Side-chain replacements in a nanobody against a Parafrankia monooxygenase

The target was the antibiotic biosynthesis monooxygenase of Parafrankia sp. EUN1f, with this sequence: MSSVIIVHYKVKPGFEEHVAHSLARMVEPTRAEPGNLAYNVCRSPQDPAVFAIYEEYVDAAAVTAHASSDYFEHWLKNETLPYLEERRRHDLVAL

The starting nanobody was: QVQLVESGGGLVQAGGSLRLSCAASGFTLSDYLVWWYRQAPGKEREWVAAINTGDGTTWYADSVKGRFTISRDNAKNTVYLQMNSLKPEDTAVYYCNVNEFDENLNIIDYWGQGTQVTVSA

Predicted complex (target, then binder):
């Protein structure tokens, strides 16, 4: 069964476009990973500070490979997380 | 244990200046975003300035831009907020804040106790 991650972000006021840019930089390299099945960055049409990401990987090892990448460290850990007001992650499996 | 201590608050006339300090202990501030927030009575807490202590990049809220300057002294493990051209609207308790992340990337907030700034007309 594939591993699914749904993550929700609320961005600090004034950093919405910084985070949007950083998350956009994640898309192409993540989708190029052998174990990635989906990587969809989404933004609320009502609140520019609210984002969600739908991610799907072949297995847990593929999730670890994604989280160990240099673009994850740069764009997610260094250029996204510090600008968040809230973060919530759900780990799921595809039925 | 992580601790942040603000100091330098006080009473000042409009147009005056104050310099706030945020001293950290239990960790090194280098490579962190350090935030200054303020909270006026009956209002929500709002950020006003931030600095990346690693590369020195700074951000300011529009309400303080051009009047406040955030800076760092990594040797003293301290961040400063220079507040010039103070207005009565700047009256608030000022807090410094650092975010950390646990192994699951959950946000861990550290706050100081705050320092009172009162700007009289």
């Amino acid at each position: 069964m594939s591993s699914v991650i749904i993550v929700h972000y609320k961005v600090k006021p004034g950093f919405e476009e910084h985070v949007a840019h950083s998350l956009a930089r994640m898309v192409e390299p993540t989708r190029a990973e052998p174990g990635n099945l989906a990587y969809n960055v989404c933004r609320s049409p009502q609140d520019p500070a609210v984002f969600a990401i739908y991610e799907e990987y072949v297995d847990a090892a593929a999730v670890t490979a994604h989280a160990s990448s240099d673009y994850f460290e740069h764009w997610l850990k260094n250029e996204t997380l510090p600008y968040l007001e809230e973060r919530r992650r759900h780990d799921l499996v595809a039925l | 244990q992580v601790q942040l201590v603000e100091s330098g608050g006080g009473l000042v006339q409009a147009g005056g200046s104050l310099r706030l300090s945020c001293a950290a202990s239990g960790f090194t501030l280098s490579d962190y975003l350090v935030w200054w927030y303020r909270q006026a009575p009956g209002k929500e807490r709002e950020w006003v300035a931030a600095i990346n202590t690693g590369d020195g990049t700074t951000w300011y809220a529009d309400s303080v831009k051009g009047r406040f300057t955030i800076s760092r002294d990594n040797a003293k493990n301290t961040v400063y907020l220079q507040m010039n051209s103070l207005k009565p609207e700047d009256t608030a308790v000022y807090y410094c804040n650092v975010n950390e992340f646990d192994e699951n990337l959950n946000i861990i907030d550290y706050w100081g106790q705050g320092t009172q700034v009162t700007v009289s007309a």

Residues are numbered sequentially along each chain, without an antibody numbering scheme. All structures and binding changes here were computed by a model, and none was measured.

The site combined the target's K12, P13 and F15 loop, the helix residue F72, and a stretch running from the L81 loop into the strand bearing E86 and R87. The nanobody's L33, W35, W47 and W59 lay against the loops, while its Y37 and N99 hydrogen-bonded to target K12. The rest of the contact came from CDR3, which reached from F72 and L81 to R87. The starting nanobody served as the first running best.

Design 1. F101Y added a hydroxyl to a CDR3 ring that rested on target L81. The predicted effect was neutral, and the running best stayed. The tyrosine kept the packing and hydrogen-bonded to the L81 backbone, but the binder's W59 lost contact with Y83, N99 with K12, and I107 with L84. These losses may have cancelled the gain.

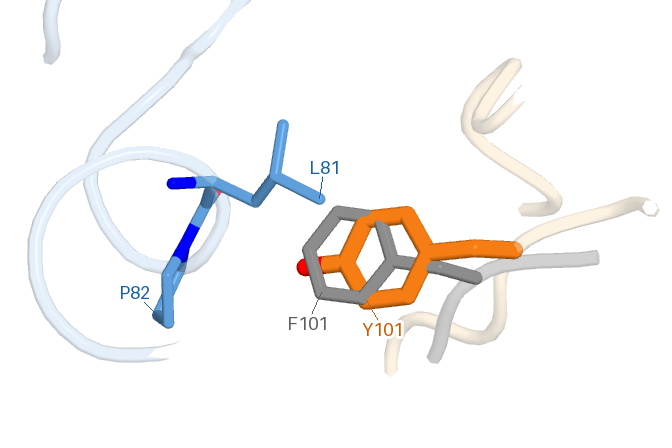
F101Y beside target L81 and P82, with the old side chain in gray, the new one in orange and the target's residues in blue. Dashes in these pictures mark polar contacts in a single prediction; a bond that most other predictions lack is treated as absent in the text.

Design 2. I107Y replaced the CDR3 isoleucine that lay against target L84, E86 and R87. The predicted effect was strongly negative, and the replacement was dropped. The model found no reliable binding arrangement, perhaps because the large ring did not fit against the strand.

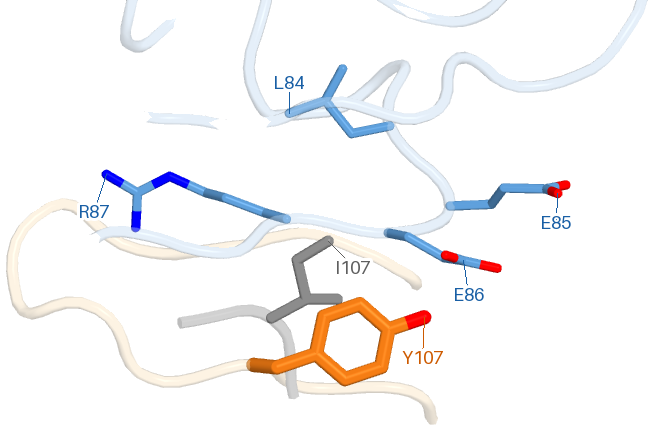
I107Y with target L84, E85, E86 and R87.

Design 3. F101L+L105I changed two CDR3 residues that shared target L81. L105 also touched F72 and made a backbone hydrogen bond to R87. Together they had a strongly negative predicted effect and were discarded. The complex could not be modelled with confidence, and this pair alone could not show which replacement was responsible.

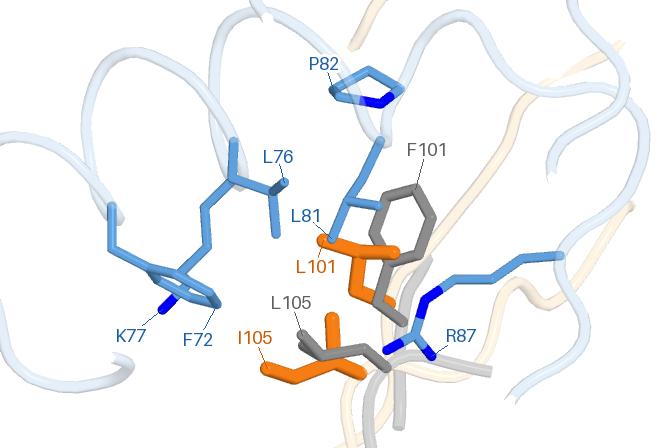
F101L+L105I with target F72, L76, K77, L81, P82 and R87.

Design 4. I107L moved the branch point of the side chain touching target L84, E86 and R87. The predicted effect was strongly negative, so isoleucine stayed. No dependable placement of the nanobody emerged. Since leucine matches isoleucine in size and hydrophobicity, shape or backbone preference probably mattered here.

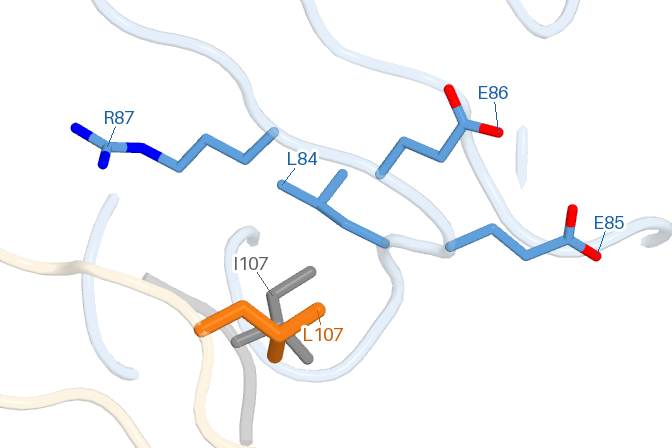
I107L beside target L84 through R87.

Design 5. N99P+I107P put two prolines into CDR3, where N99 had hydrogen-bonded to target K12 and I107 had touched L84, E86 and R87. The predicted effect was neutral, leaving the running best in place. P99 settled against target P82, while P107 made no consistent contact. The binder's L105 gained target K77, but N104 lost its backbone bond to R87. The stiffened loop seemed to trade one set of contacts for another, so the I107 contacts were dispensable in this setting.

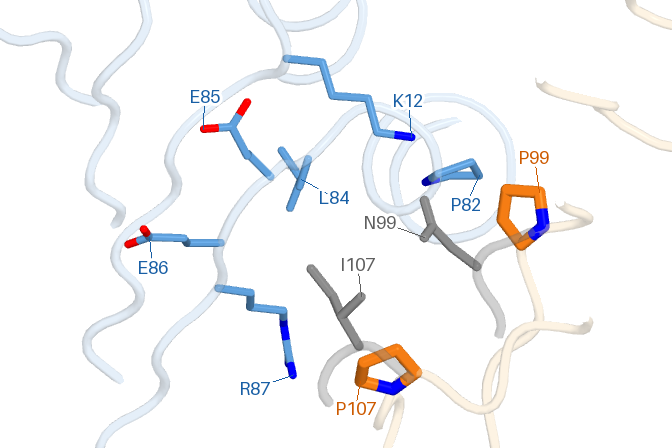
N99P+I107P with target K12, P82 and L84 through R87.

Design 6. F101D put a short, charged side chain in place of the ring on target L81. Its predicted effect was strongly negative, and it was not kept. The model gave no trustworthy complex. Aspartate probably could not cover the hydrophobic leucine as an aromatic ring did.

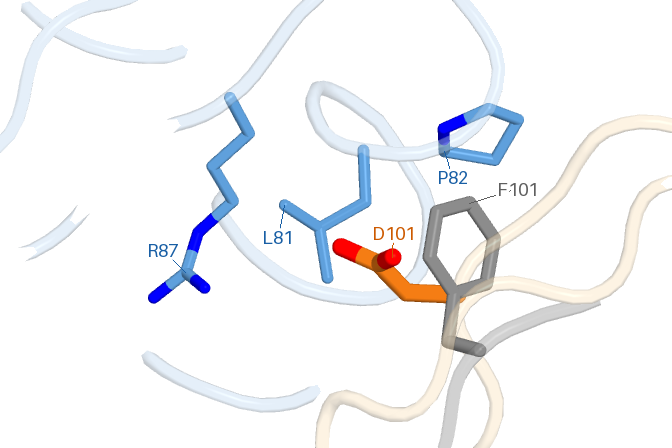
F101D overlaid on the earlier design's pose, with target L81, P82 and R87.

Design 7. L105I was tried alone, at the residue that touched target F72 and L81 and bonded to R87 through its backbone. The predicted effect was strongly negative, and leucine remained. The binding arrangement was again uncertain, so this replacement was enough to account for design 3. Isoleucine branches next to the backbone, which may have distorted this part of the loop.

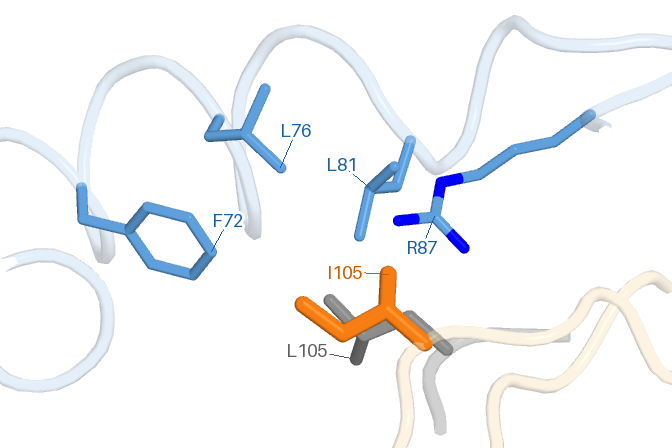
L105I with target F72, L76, L81 and R87.

Design 8. N106H altered a CDR3 residue that only grazed target R87. The predicted effect came out negative, and the running best stood. Histidine made no more of R87 than asparagine had, and the neighbouring I107 lost target L84. The ring apparently added bulk without adding a useful interaction.

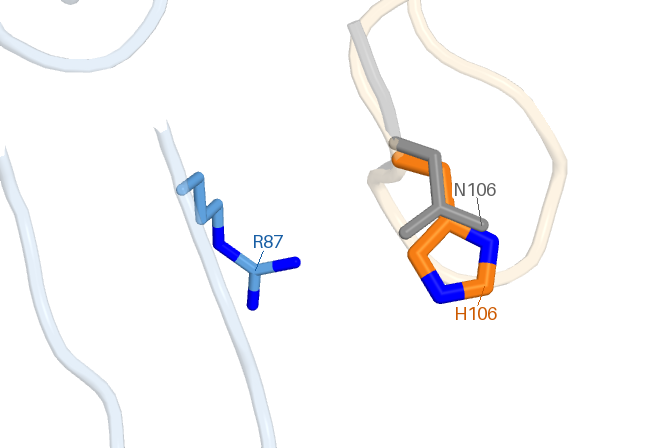
N106H next to target R87.

Design 9. L105D introduced a charge where leucine had met target F72 and L81 and made its backbone bond to R87. The predicted effect was negative, so it was set aside. Aspartate retained those contacts, and the binder's N106 gained a hydrogen bond to R87. Like leucine, aspartate branches one carbon further out than isoleucine, which may have preserved the loop, but holding a charge against hydrophobic residues was probably costly.

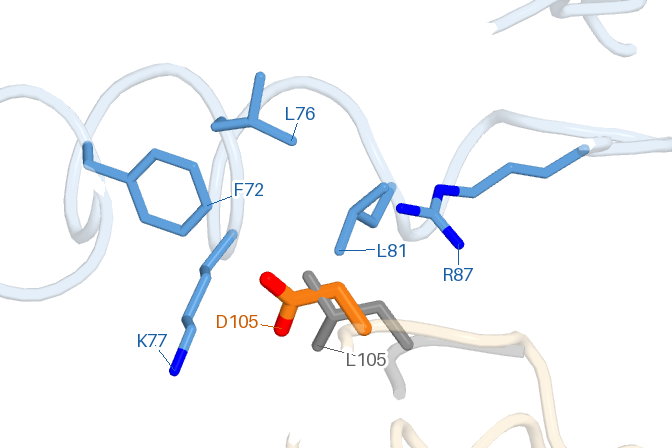
L105D with target F72, L76, K77, L81 and R87.

Design 10. N97R lengthened a residue at the base of CDR3 that had only brushed target K12. A strongly negative predicted effect ruled it out. No credible complex was obtained, plausibly because a bulky positive group crowded and repelled the lysine.

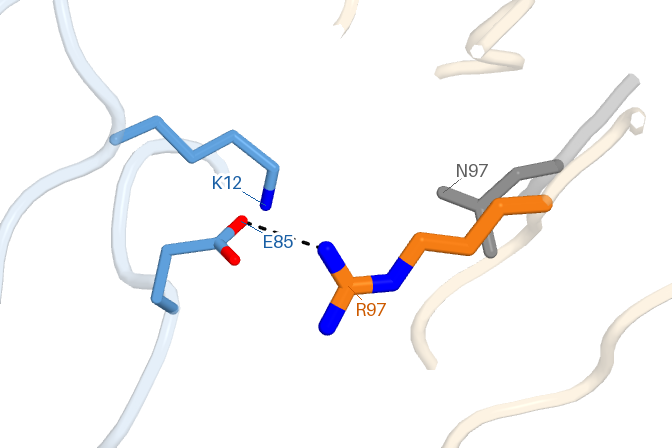
N97R near target K12 and E85.

Design 11. N99D+I107V made the hydrogen-bond partner of target K12 acidic and shortened the residue on L84, E86 and R87. The predicted effect was strongly negative, and neither was kept. Although aspartate could in principle pair with lysine, the model could not place the nanobody reliably. The two contributions could not be separated.

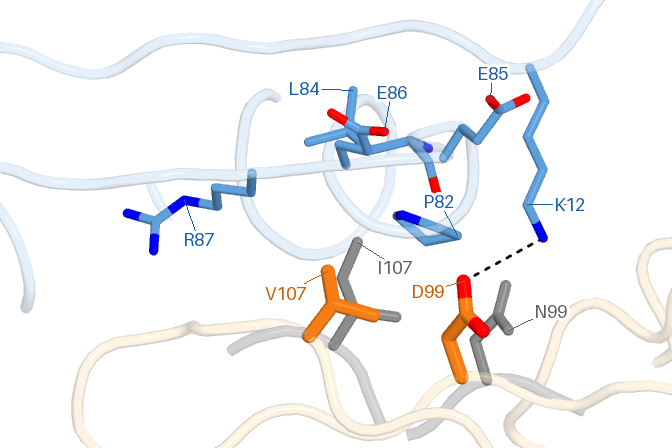
N99D+I107V with target K12, P82 and L84 through R87.

Design 12. N99L+I107P changed the same pair, removing the amide that bonded to target K12 and the isoleucine along the strand. Here the predicted effect was strongly negative, and the running best held. No convincing complex formed in the model. Only position 99 differed from design 5, so alongside P107, leucine was much less acceptable there than proline, perhaps because it crowded K12 or left the loop less constrained.

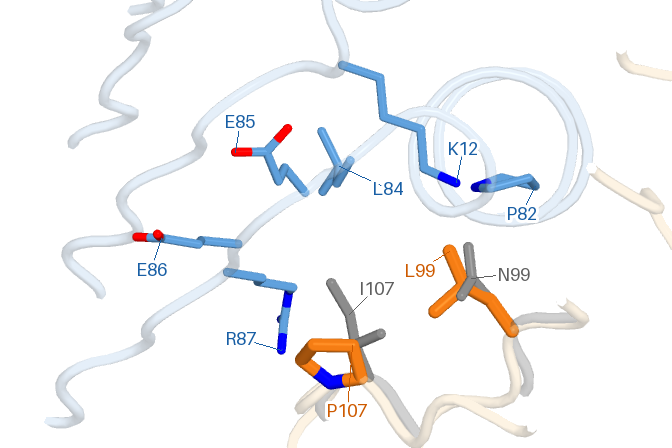
N99L+I107P overlaid on the earlier design's pose, with target K12, P82 and L84 through R87.

Design 13. W59F+N99Q shrank the CDR2 ring on target F15 and Y83 and lengthened the amide that bonded to K12. The predicted effect was positive, and this became the running best. F59 kept both aromatic partners, while Q99 lay only loosely near K12, P82 and L84. The binder's L33 lost P82, and I107 lost L84 and R87. These contacts did not explain the gain, and neither replacement could be credited alone.

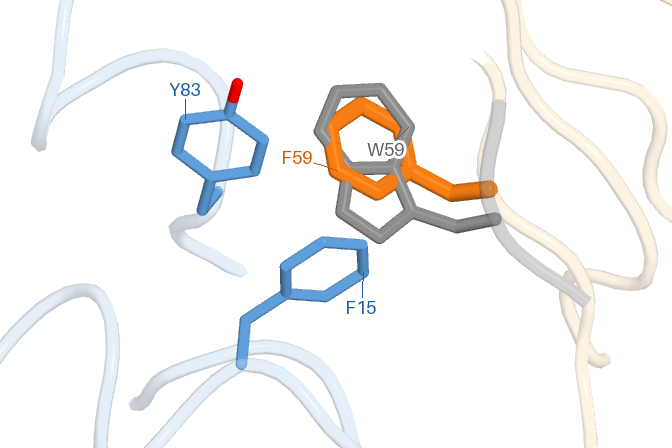
W59F with target F15 and Y83.

Design 14. F101Y returned on the W59F+N99Q background, again at the ring resting on target L81. This time the predicted effect was positive, and it joined the running best. The tyrosine packed on L81 and bonded to its backbone as before, while the binder's I107 recovered R87. The losses of design 1 did not accompany it here, suggesting that the value of the new bond depended on the surrounding residues.

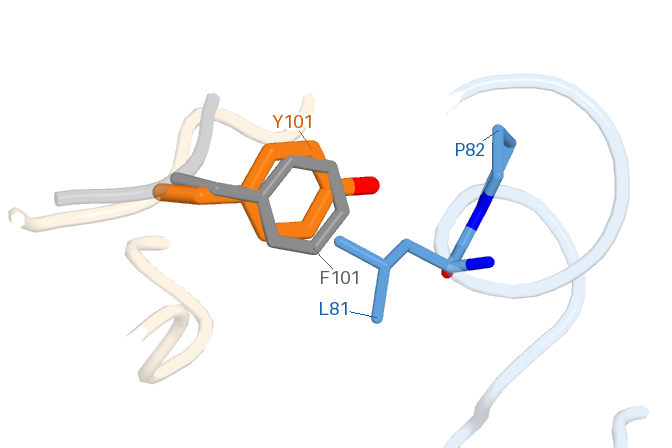
F101Y with target L81 and P82.

Design 15. N104G+N106D changed two CDR3 asparagines near target R87. N104 had bonded to it through the backbone, and N106 had touched it only lightly. The predicted effect was strongly negative, and the pair was dropped. G104 nevertheless kept the backbone bond, and D106 formed a salt bridge with R87. The contacts gave no reason for the decline, though glycine may have made the loop too flexible.

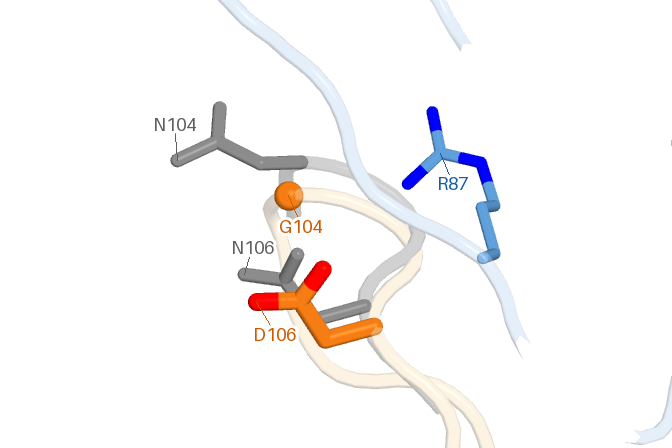
N104G+N106D beside target R87.

Design 16. L33T put a smaller, more polar residue in CDR1, where leucine lay against target Y83. With a negative predicted effect, it was not carried forward. Threonine lost Y83 and scarcely reached P82, and was probably too short to cover this hydrophobic patch.

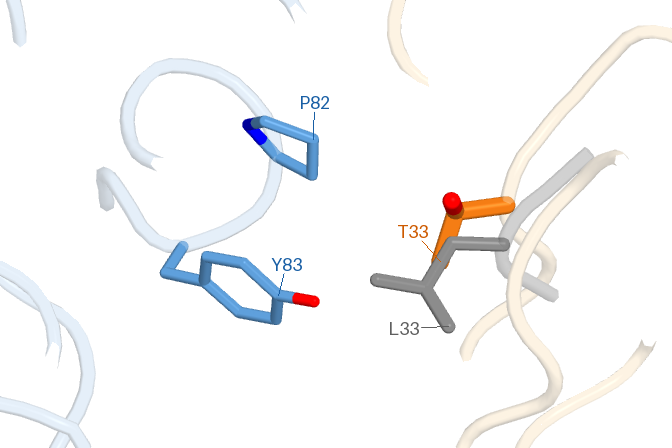
L33T with target P82 and Y83.

Design 17. N52R extended a CDR2 residue that had no consistent contact with the target. The predicted effect was neutral, so asparagine stayed. Arginine just reached target Y83, apparently too marginally to matter.

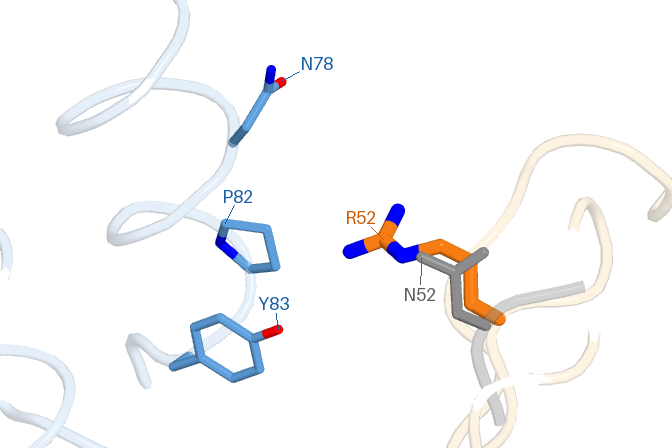
N52R with target N78, P82 and Y83.

Design 18. N106D was tried alone, at the asparagine that skimmed target R87. Its predicted effect was positive, making this the running best. Aspartate formed a salt bridge with R87, packed against R88 and hydrogen-bonded to the R89 backbone, while the binder's N104 gained contact with R89. A negative charge likely suited this run of arginines. The result also pointed to N104G as the liability in design 15, at least in combination with D106.

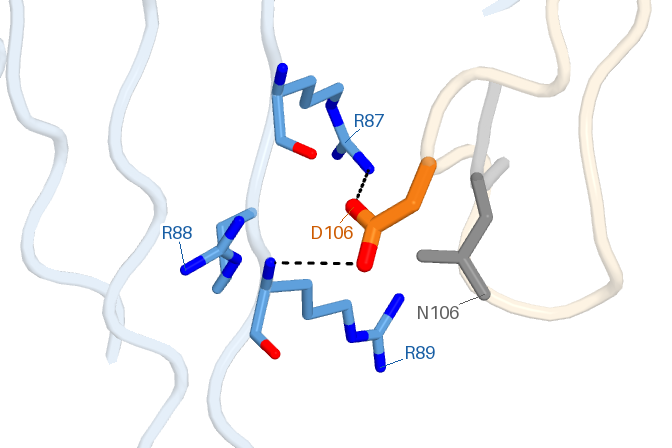
N106D with target R87, R88 and R89.

Design 19. N52R was repeated with D106 present, at a position still lacking a stable target contact. The predicted effect was again neutral, and the running best was unchanged. Arginine now hydrogen-bonded to target Y83, but such a bond at the edge of the interface may have offered little over bonding to water.

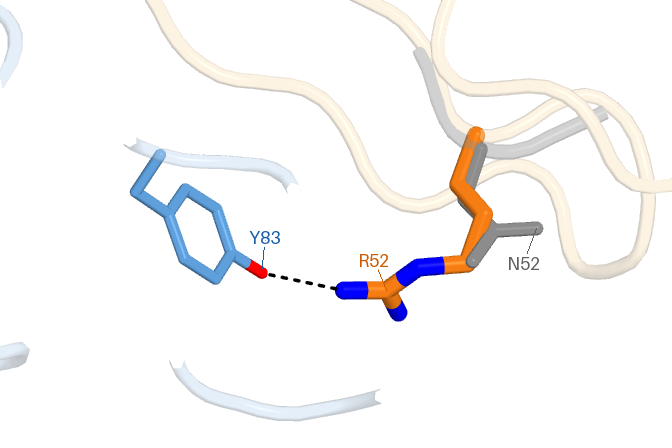
N52R beside target Y83.

The best design overall was design 18, carrying W59F+N99Q+F101Y+N106D: QVQLVESGGGLVQAGGSLRLSCAASGFTLSDYLVWWYRQAPGKEREWVAAINTGDGTTFYADSVKGRFTISRDNAKNTVYLQMNSLKPEDTAVYYCNVQEYDENLDIIDYWGQGTQVTVSA

Relative to the start, the combined predicted effect was strongly positive, and the interface was modelled with confidence. In this complex, the binder's Q99 hydrogen-bonded to the backbone of target L84, and Y37 bonded to E85 as well as K12. L33 again touched P82, and I107 again touched L84.

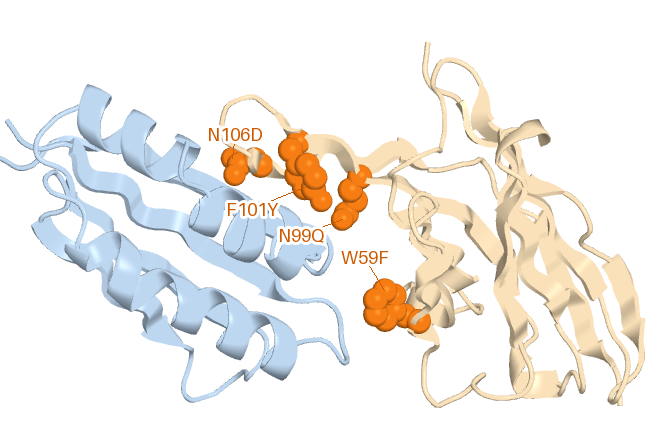
The whole final complex, with the target in pale blue, the nanobody in pale orange and the side chains that differ from the start as orange spheres.

For this target, the predictions favored hydrophobic cover on the loops and an acidic partner for the arginine-rich strand. Target F15, P82 and Y83 were covered by the binder's L33 and aromatic W35, W47 and F59, while Y37 bonded to K12, although positions 35, 37 and 47 were never varied. In CDR3, the favored residues were tyrosine at 101 for L81 and its backbone, in the company of F59 and Q99, leucine at 105 for F72 and L81, aspartate at 106 for R87 through R89, and isoleucine at 107 along the strand. The backbone bonds from 104 and 105 to R87 were retained, with asparagine preferred to glycine at 104.

The predictions disfavored charge against the hydrophobic patch at 101 or 105, arginine at 97 near K12, histidine at 106 and the smaller threonine at 33. Even swapping leucine and isoleucine at 105 or 107 was strongly unfavorable in the model, whereas arginine at 52 made little difference.